# Designing a nanobody against ribosomal protein bL27

The target is the bacterial large ribosomal subunit protein bL27.

Target sequence: MAHKKGQSSTRNGRDSNPQFRGIKKYGGESVISGSILVRQCGTKFKPGTNVGCGRDYTLFTKIDGTVKFESGRRISVYPA

Starting nanobody: EVQLVESGGGLVQAGGSLRLSCVASGIDLDNNAVAWYRQPPGNERDWVATIFGGVIIYADSVKGRFTVSRDNAKNTLYLQMNSLEPEDTATYYCWDEKNNIWGQGTLVTVSS

Predicted starting complex, target first:
Amino acid sequence: MAHKKGQSSTRNGRDSNPQFRGIKKYGGESVISGSILVRQCGTKFKPGTNVGCGRDYTLFTKIDGTVKFESGRRISVYPA
Amino acid sequence: EVQLVESGGGLVQAGGSLRLSCVASGIDLDNNAVAWYRQPPGNERDWVATIFGGVIIYADSVKGRFTVSRDNAKNTLYLQMNSLEPEDTATYYCWDEKNNIWGQGTLVTVSS
Repeated sequence: MAHKKGQSSTRNGRDSNPQFRGIKKYGGESVISGSILVRQCGTKFKPGTNVGCGRDYTLFTKIDGTVKFESGRRISVYPA
Repeated sequence: EVQLVESGGGLVQAGGSLRLSCVASGIDLDNNAVAWYRQPPGNERDWVATIFGGVIIYADSVKGRFTVSRDNAKNTLYLQMNSLEPEDTATYYCWDEKNNIWGQGTLVTVSS
């Protein structure tokens, strides 16, 4: 039997850690291009104006601007 | 302690290639958005690319020419720059969104 705490202290597979999901920016918040807006497991939020979507459904802004949550669960970014 | 260190910049001829490195200390590259930006002389900082988990996103101006990769064993992010143009001349920075930490930058000069 082995109880080497050092190996287990790295905490499982971090690639699948769900605590990194969620809204990362709020409405009215200023962001810069390339900023991550939402980490999600699916398409709960959709990319709106000036917002891109990565392969894992991560939403990011393409421009500098102000975050706006819009109808239909869309997140957009508009120039200040 | 959290730190980003860029390296690999230098002088290169138009049409050439260069590979930049960003060594991340105290930053979990799997669970952070980390990005490359550049600041041309006398101009505002421009976004180049972001990596977050297995997703890599590029600014339109560099798509097809620049590639981001990483080496998790070295906790290092790379920016491979091909088909360089004089307009790519800038100080290149990496940025960790979670901690809002910037590296010191590495200068890339592309001459015609």

All structures and binding effects here are computed, and only experiments could confirm them.

## 1. W95Q/E97Y

If W95Q/E97Y goes into the binder, is the complex more or less stable?

Prediction: Less stable. In the template, the best design so far, CDR3 residue W95 rests against target I32, and E97 forms a salt bridge with target K25. The candidate gives up both a hydrophobic ring and a charge, and cannot be placed reliably on the target.

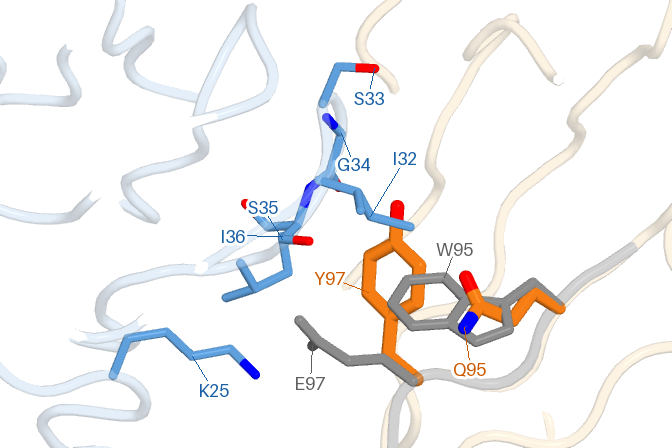
W95Q/E97Y overlaid on the template's pose near target K25 and I32, with old side chains gray, new ones orange and target residues blue. Throughout, dashed lines are the polar contacts of just the one model drawn; the text counts only contacts that most of the models share.

## 2. V55L/E97R

In the model, does V55L/E97R tighten or loosen the complex?

Prediction: It loosens it. The template's V55, in CDR2, touches target D56. Arginine at binder position 97 may repel target K25, though the candidate's placement is too uncertain to show this.

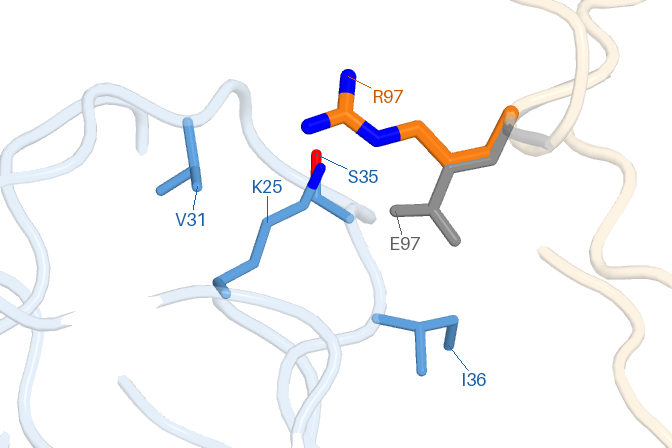
E97R overlaid on the template's pose near target K25, S35 and I36.

## 3. N31R/E97Y

Can N31R/E97Y be regarded as beneficial for engaging the target?

Prediction: No, it is detrimental. A long, charged side chain replaces CDR1's N31, which meets target F20, while tyrosine removes the charge paired with target K25. No clear binding mode emerges.

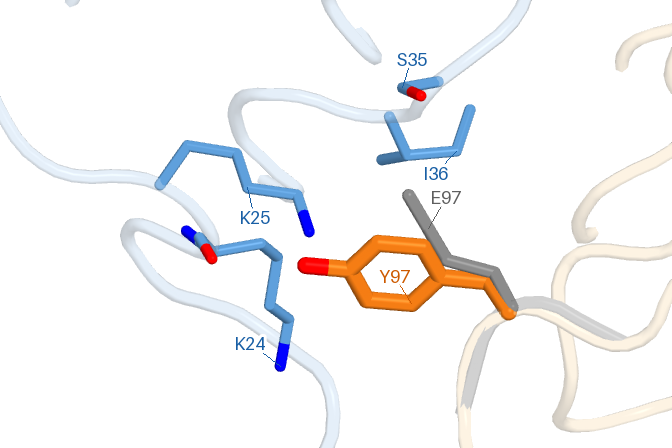
E97Y overlaid on the template's pose near target K24 and K25.

## 4. N31I/E97W

Does N31I/E97W improve complementarity at the interface?

Prediction: No, binding worsens. Isoleucine could suit target F20, but tryptophan may be too bulky beside target K25. Without a dependable structure, neither change can be singled out.

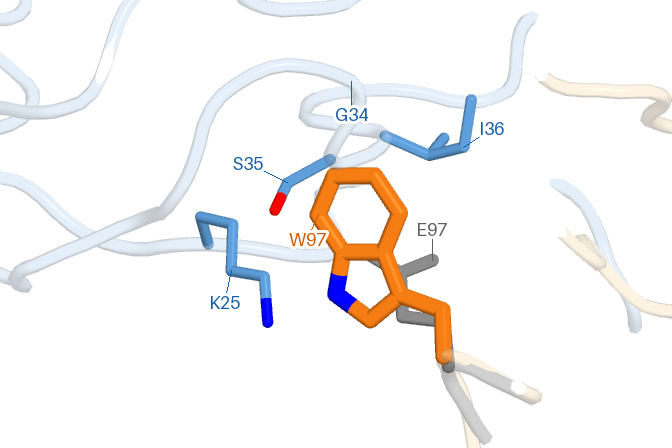
E97W overlaid on the template's pose near target K25, S35 and I36.

## 5. N31L/E97Q

With N31L/E97Q, is the complex more or less stable?

Prediction: Far more stable, and this becomes the template. The binder shifts, with L31 still against target F20. Q97 trades the salt bridge for packing against target K25, S35 and I36, plus a hydrogen bond to the I36 backbone. Glutamine is about glutamate's size but can donate hydrogen bonds, which plausibly helps, although the two changes are not separated.

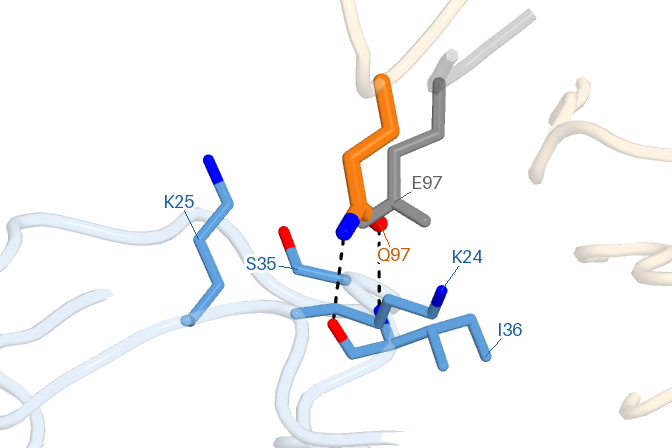
E97Q among target K24, K25, S35 and I36.

## 6. F52E/I57M

Does F52E/I57M tighten or loosen the modelled complex?

Prediction: It loosens it. In CDR2, F52 lies against target K24, I36 and R39, with a backbone hydrogen bond to R39. E52 loses that bond but gains salt bridges to K24 and R39. Binder M57 adds target I36 and T58 to the F60 contact of I57. These richer contacts do not explain the loss.

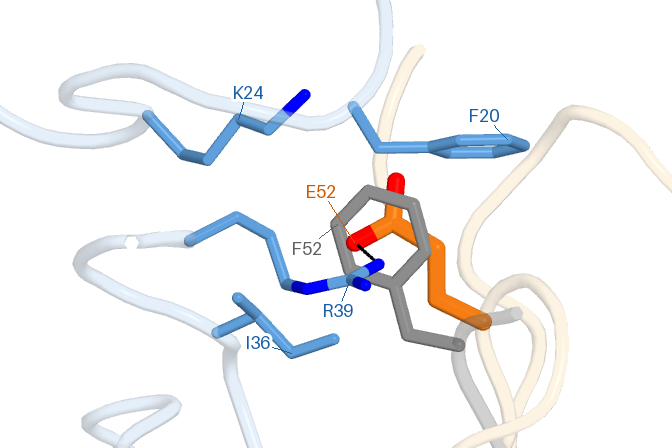
F52E beside target K24, I36 and R39.

## 7. T50W/G54Q/I57L/Q97F

Is T50W/G54Q/I57L/Q97F beneficial for engaging the target?

Prediction: No, it is strongly detrimental, and no convincing complex forms. Binder T50 and Q97 hydrogen-bond to the target backbone at G34 and I36, respectively, and large rings probably disrupt both sites. The part played by the other two changes is unclear.

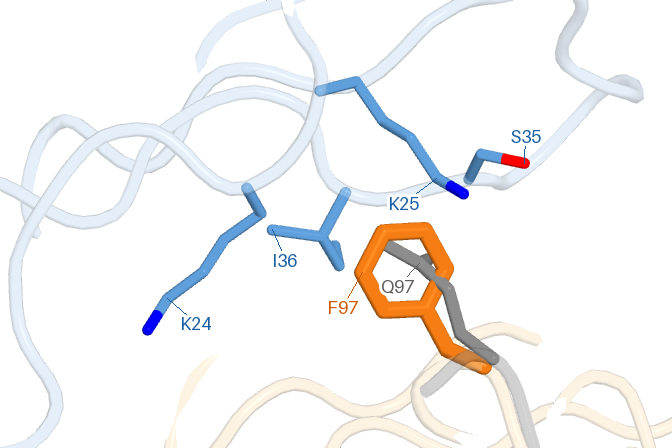
Q97F overlaid on the template's pose near target K25, S35 and I36.

## 8. G54R/Q97Y

Does G54R/Q97Y improve the fit to the target?

Prediction: No, binding worsens greatly, and the binder's position becomes uncertain. Binder G54 has no lasting target contact, so suspicion falls on replacing Q97 and its bond to target I36, though the arginine may contribute.

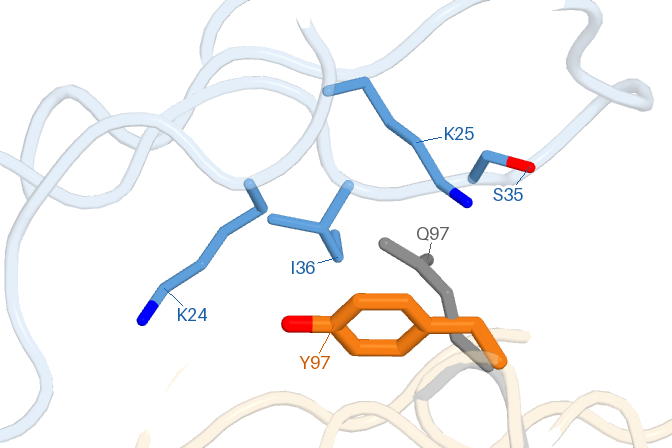
Q97Y overlaid on the template's pose near target K25, S35 and I36.

## 9. D30S/L31D

If D30S/L31D goes in, is the complex more or less stable?

Prediction: About equally stable, so the template stays. Binder position 30 has no regular partner before or after, and D31 loses leucine's contact with target F20 as the binder shifts. That contact appears dispensable.

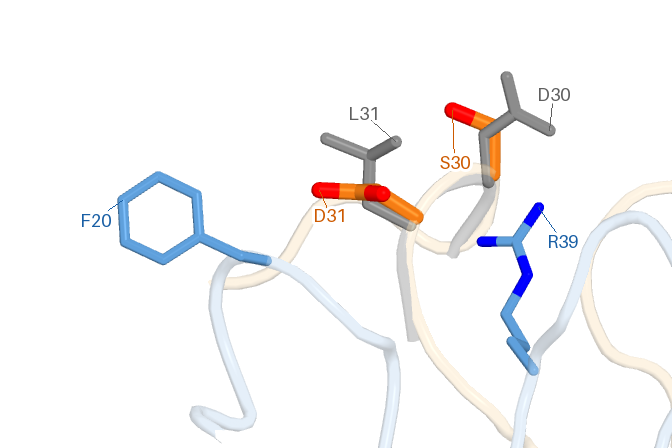
D30S/L31D with target F20 and R39.

## 10. F52V/G54S

In the model, does F52V/G54S tighten or loosen the complex?

Prediction: It tightens it, and both changes join the template. Binder V52 keeps target I36 and R39 as neighbors but loses the K24 contact and the backbone hydrogen bond, while S54 finds no consistent partner. The binder shifts, perhaps settling better around the compact valine, but contacts alone do not explain the gain.

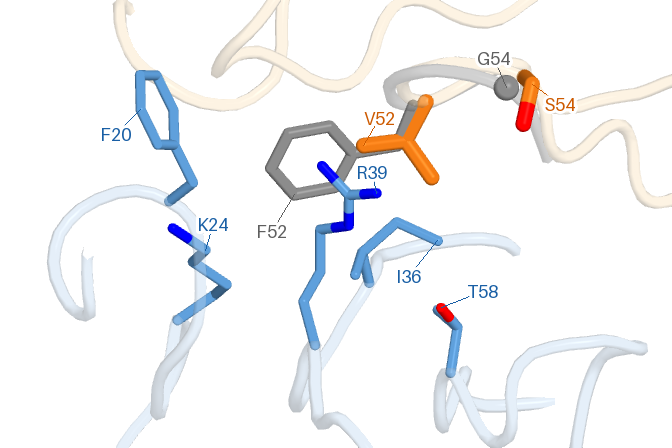
F52V/G54S with target K24, I36, R39 and T58.

## 11. V52L/I57F

Can V52L/I57F be considered beneficial for binding?

Prediction: No, it is detrimental. Binder L52 regains the backbone hydrogen bond to target R39, and F57 reaches beyond target F60 to I36, G54 and T58. Leucine may fit less well than valine, but the contacts reveal no cause.

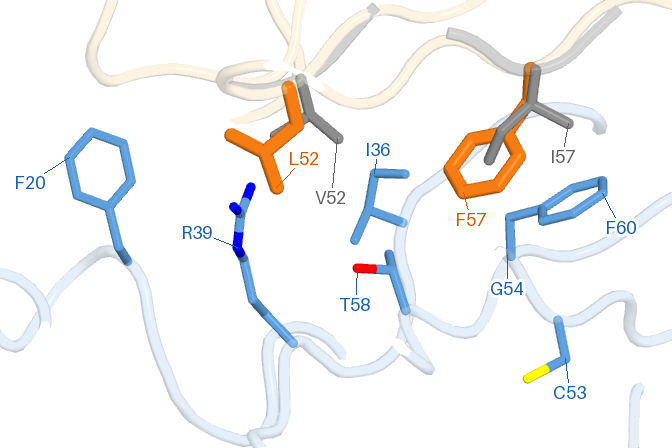
V52L/I57F with target I36, R39, T58 and F60.

## 12. L31G/T50A/V55I/I57Y

Does L31G/T50A/V55I/I57Y improve complementarity?

Prediction: No, binding worsens sharply, leaving no trustworthy arrangement. Alanine lacks the hydroxyl that lets binder T50 bond to target G34. That is one possible cause, but the residues facing target F20, D56 and F60 change too.

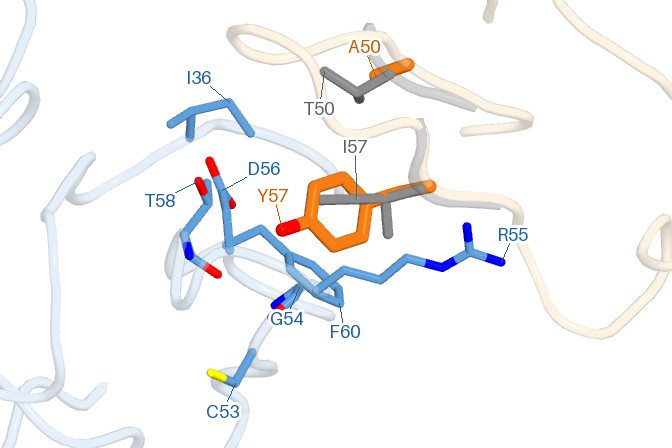
T50A/I57Y overlaid on the template's pose near target I36, T58 and F60.

## 13. L31I/T50Y

With L31I/T50Y, is the complex more or less stable?

Prediction: Far less stable, with no well-defined placement. L31I is a mild change beside target F20. The likelier problem is tyrosine crowding the spot where the binder's small T50 meets target G34 and I36.

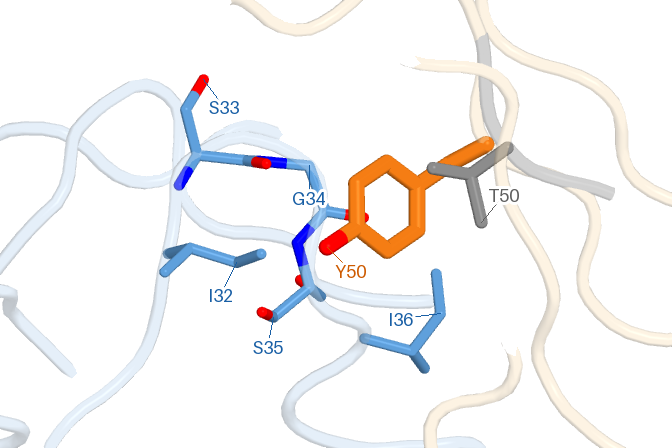
T50Y overlaid on the template's pose near target G34 and I36.

## 14. D30N/I57V

Does D30N/I57V tighten or loosen the modelled complex?

Prediction: Neither to any clear degree, so the template stays. Binder N30 still has no steady partner, and V57, one carbon smaller than isoleucine, preserves the hydrophobic contact with target F60.

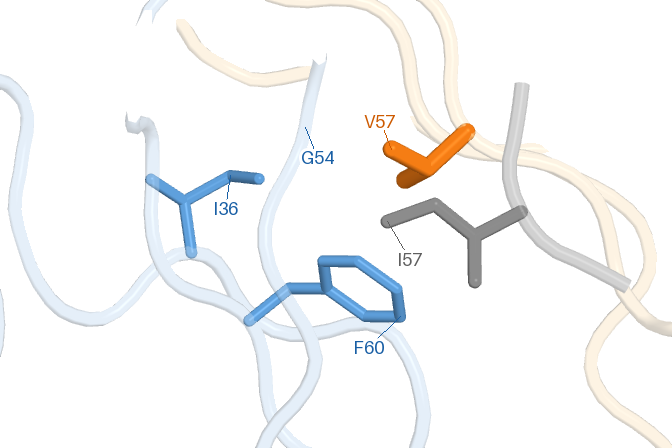
I57V with target I36, G54 and F60.

## 15. L31D/V55T/I57F/K98D

Is L31D/V55T/I57F/K98D beneficial for engaging the target?

Prediction: Yes, and it becomes the template. Binder T55 keeps valine's packing against target D56 and adds a hydrogen bond. F57 spreads across target I36, G54, T58 and F60. In CDR3, D98 forms a salt bridge with target K24, where the like-charged K98 has no lasting contact. Binder D31 lets go of target F20.

No single change can take the credit. Still, F57 makes the same contacts as in candidate 11, which suggests that V52L is the liability there.

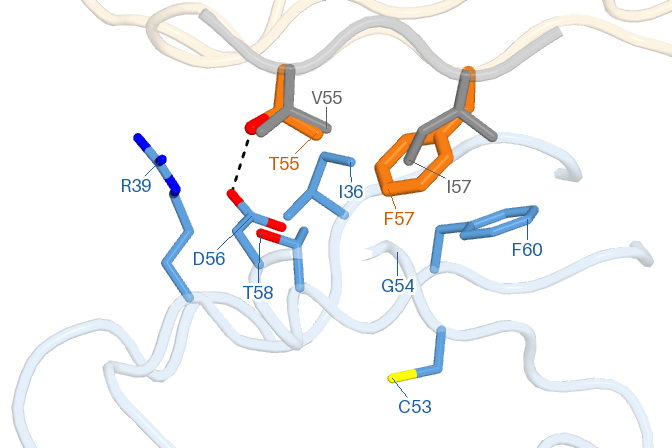
V55T/I57F with target I36, D56, T58 and F60.

## 16. V52Y/F57N/W95T/Q97F

Does V52Y/F57N/W95T/Q97F improve the fit at the interface?

Prediction: No, binding worsens greatly, and the geometry is unresolved. Smaller polar residues replace the binder rings covering target F60 and I32, while new rings replace V52 and Q97 beside target I36. Lost packing and crowding may both contribute.

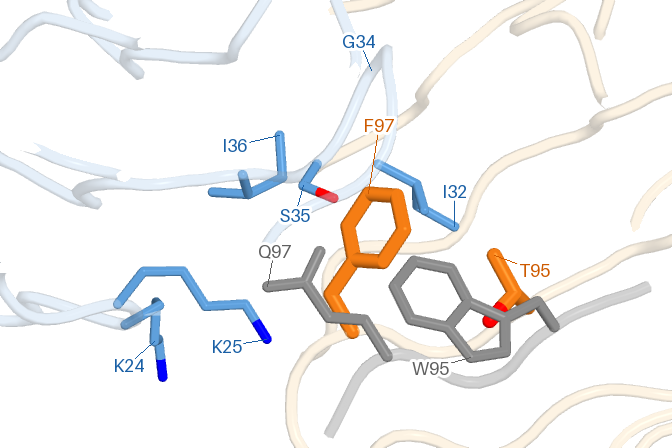
W95T/Q97F overlaid on the template's pose near target K25, I32 and I36.

## What the predictions favor

Candidate 15 is the best design, predicted to bind far better than the start and with a confidently modelled interface. It carries N31D/F52V/G54S/V55T/I57F/E97Q/K98D.

Final nanobody: EVQLVESGGGLVQAGGSLRLSCVASGIDLDDNAVAWYRQPPGNERDWVATIVGSTIFYADSVKGRFTVSRDNAKNTLYLQMNSLEPEDTATYYCWDQDNNIWGQGTLVTVSS

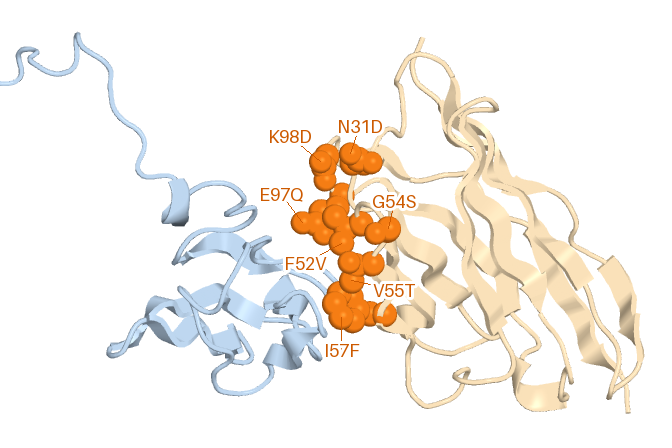
The final complex, with the target pale blue, the binder pale orange and side chains that differ from the start as orange spheres.

The predictions favor hydrophobic cover for target I32, I36 and F60. Binder Y37, W95 and W102 surround I32, W47 and F57 meet F60, and A33, V52 and F57 lie against I36. Compact valine appears to suit position 52, while 57 accepts isoleucine, valine or phenylalanine.

They also favor modest polar side chains that bond to the target backbone: threonine at binder position 50 and glutamine at 97. T55 and D98 add a hydrogen bond to target D56 and a salt bridge to target K24, though their benefit is seen only within a group of changes. Binder positions 30 and 31 seem to matter little.

The predictions argue against aromatic residues at 97, replacing T50 or W95, and enlarging V52. Every candidate with such a change fares worse, although each carries other changes too.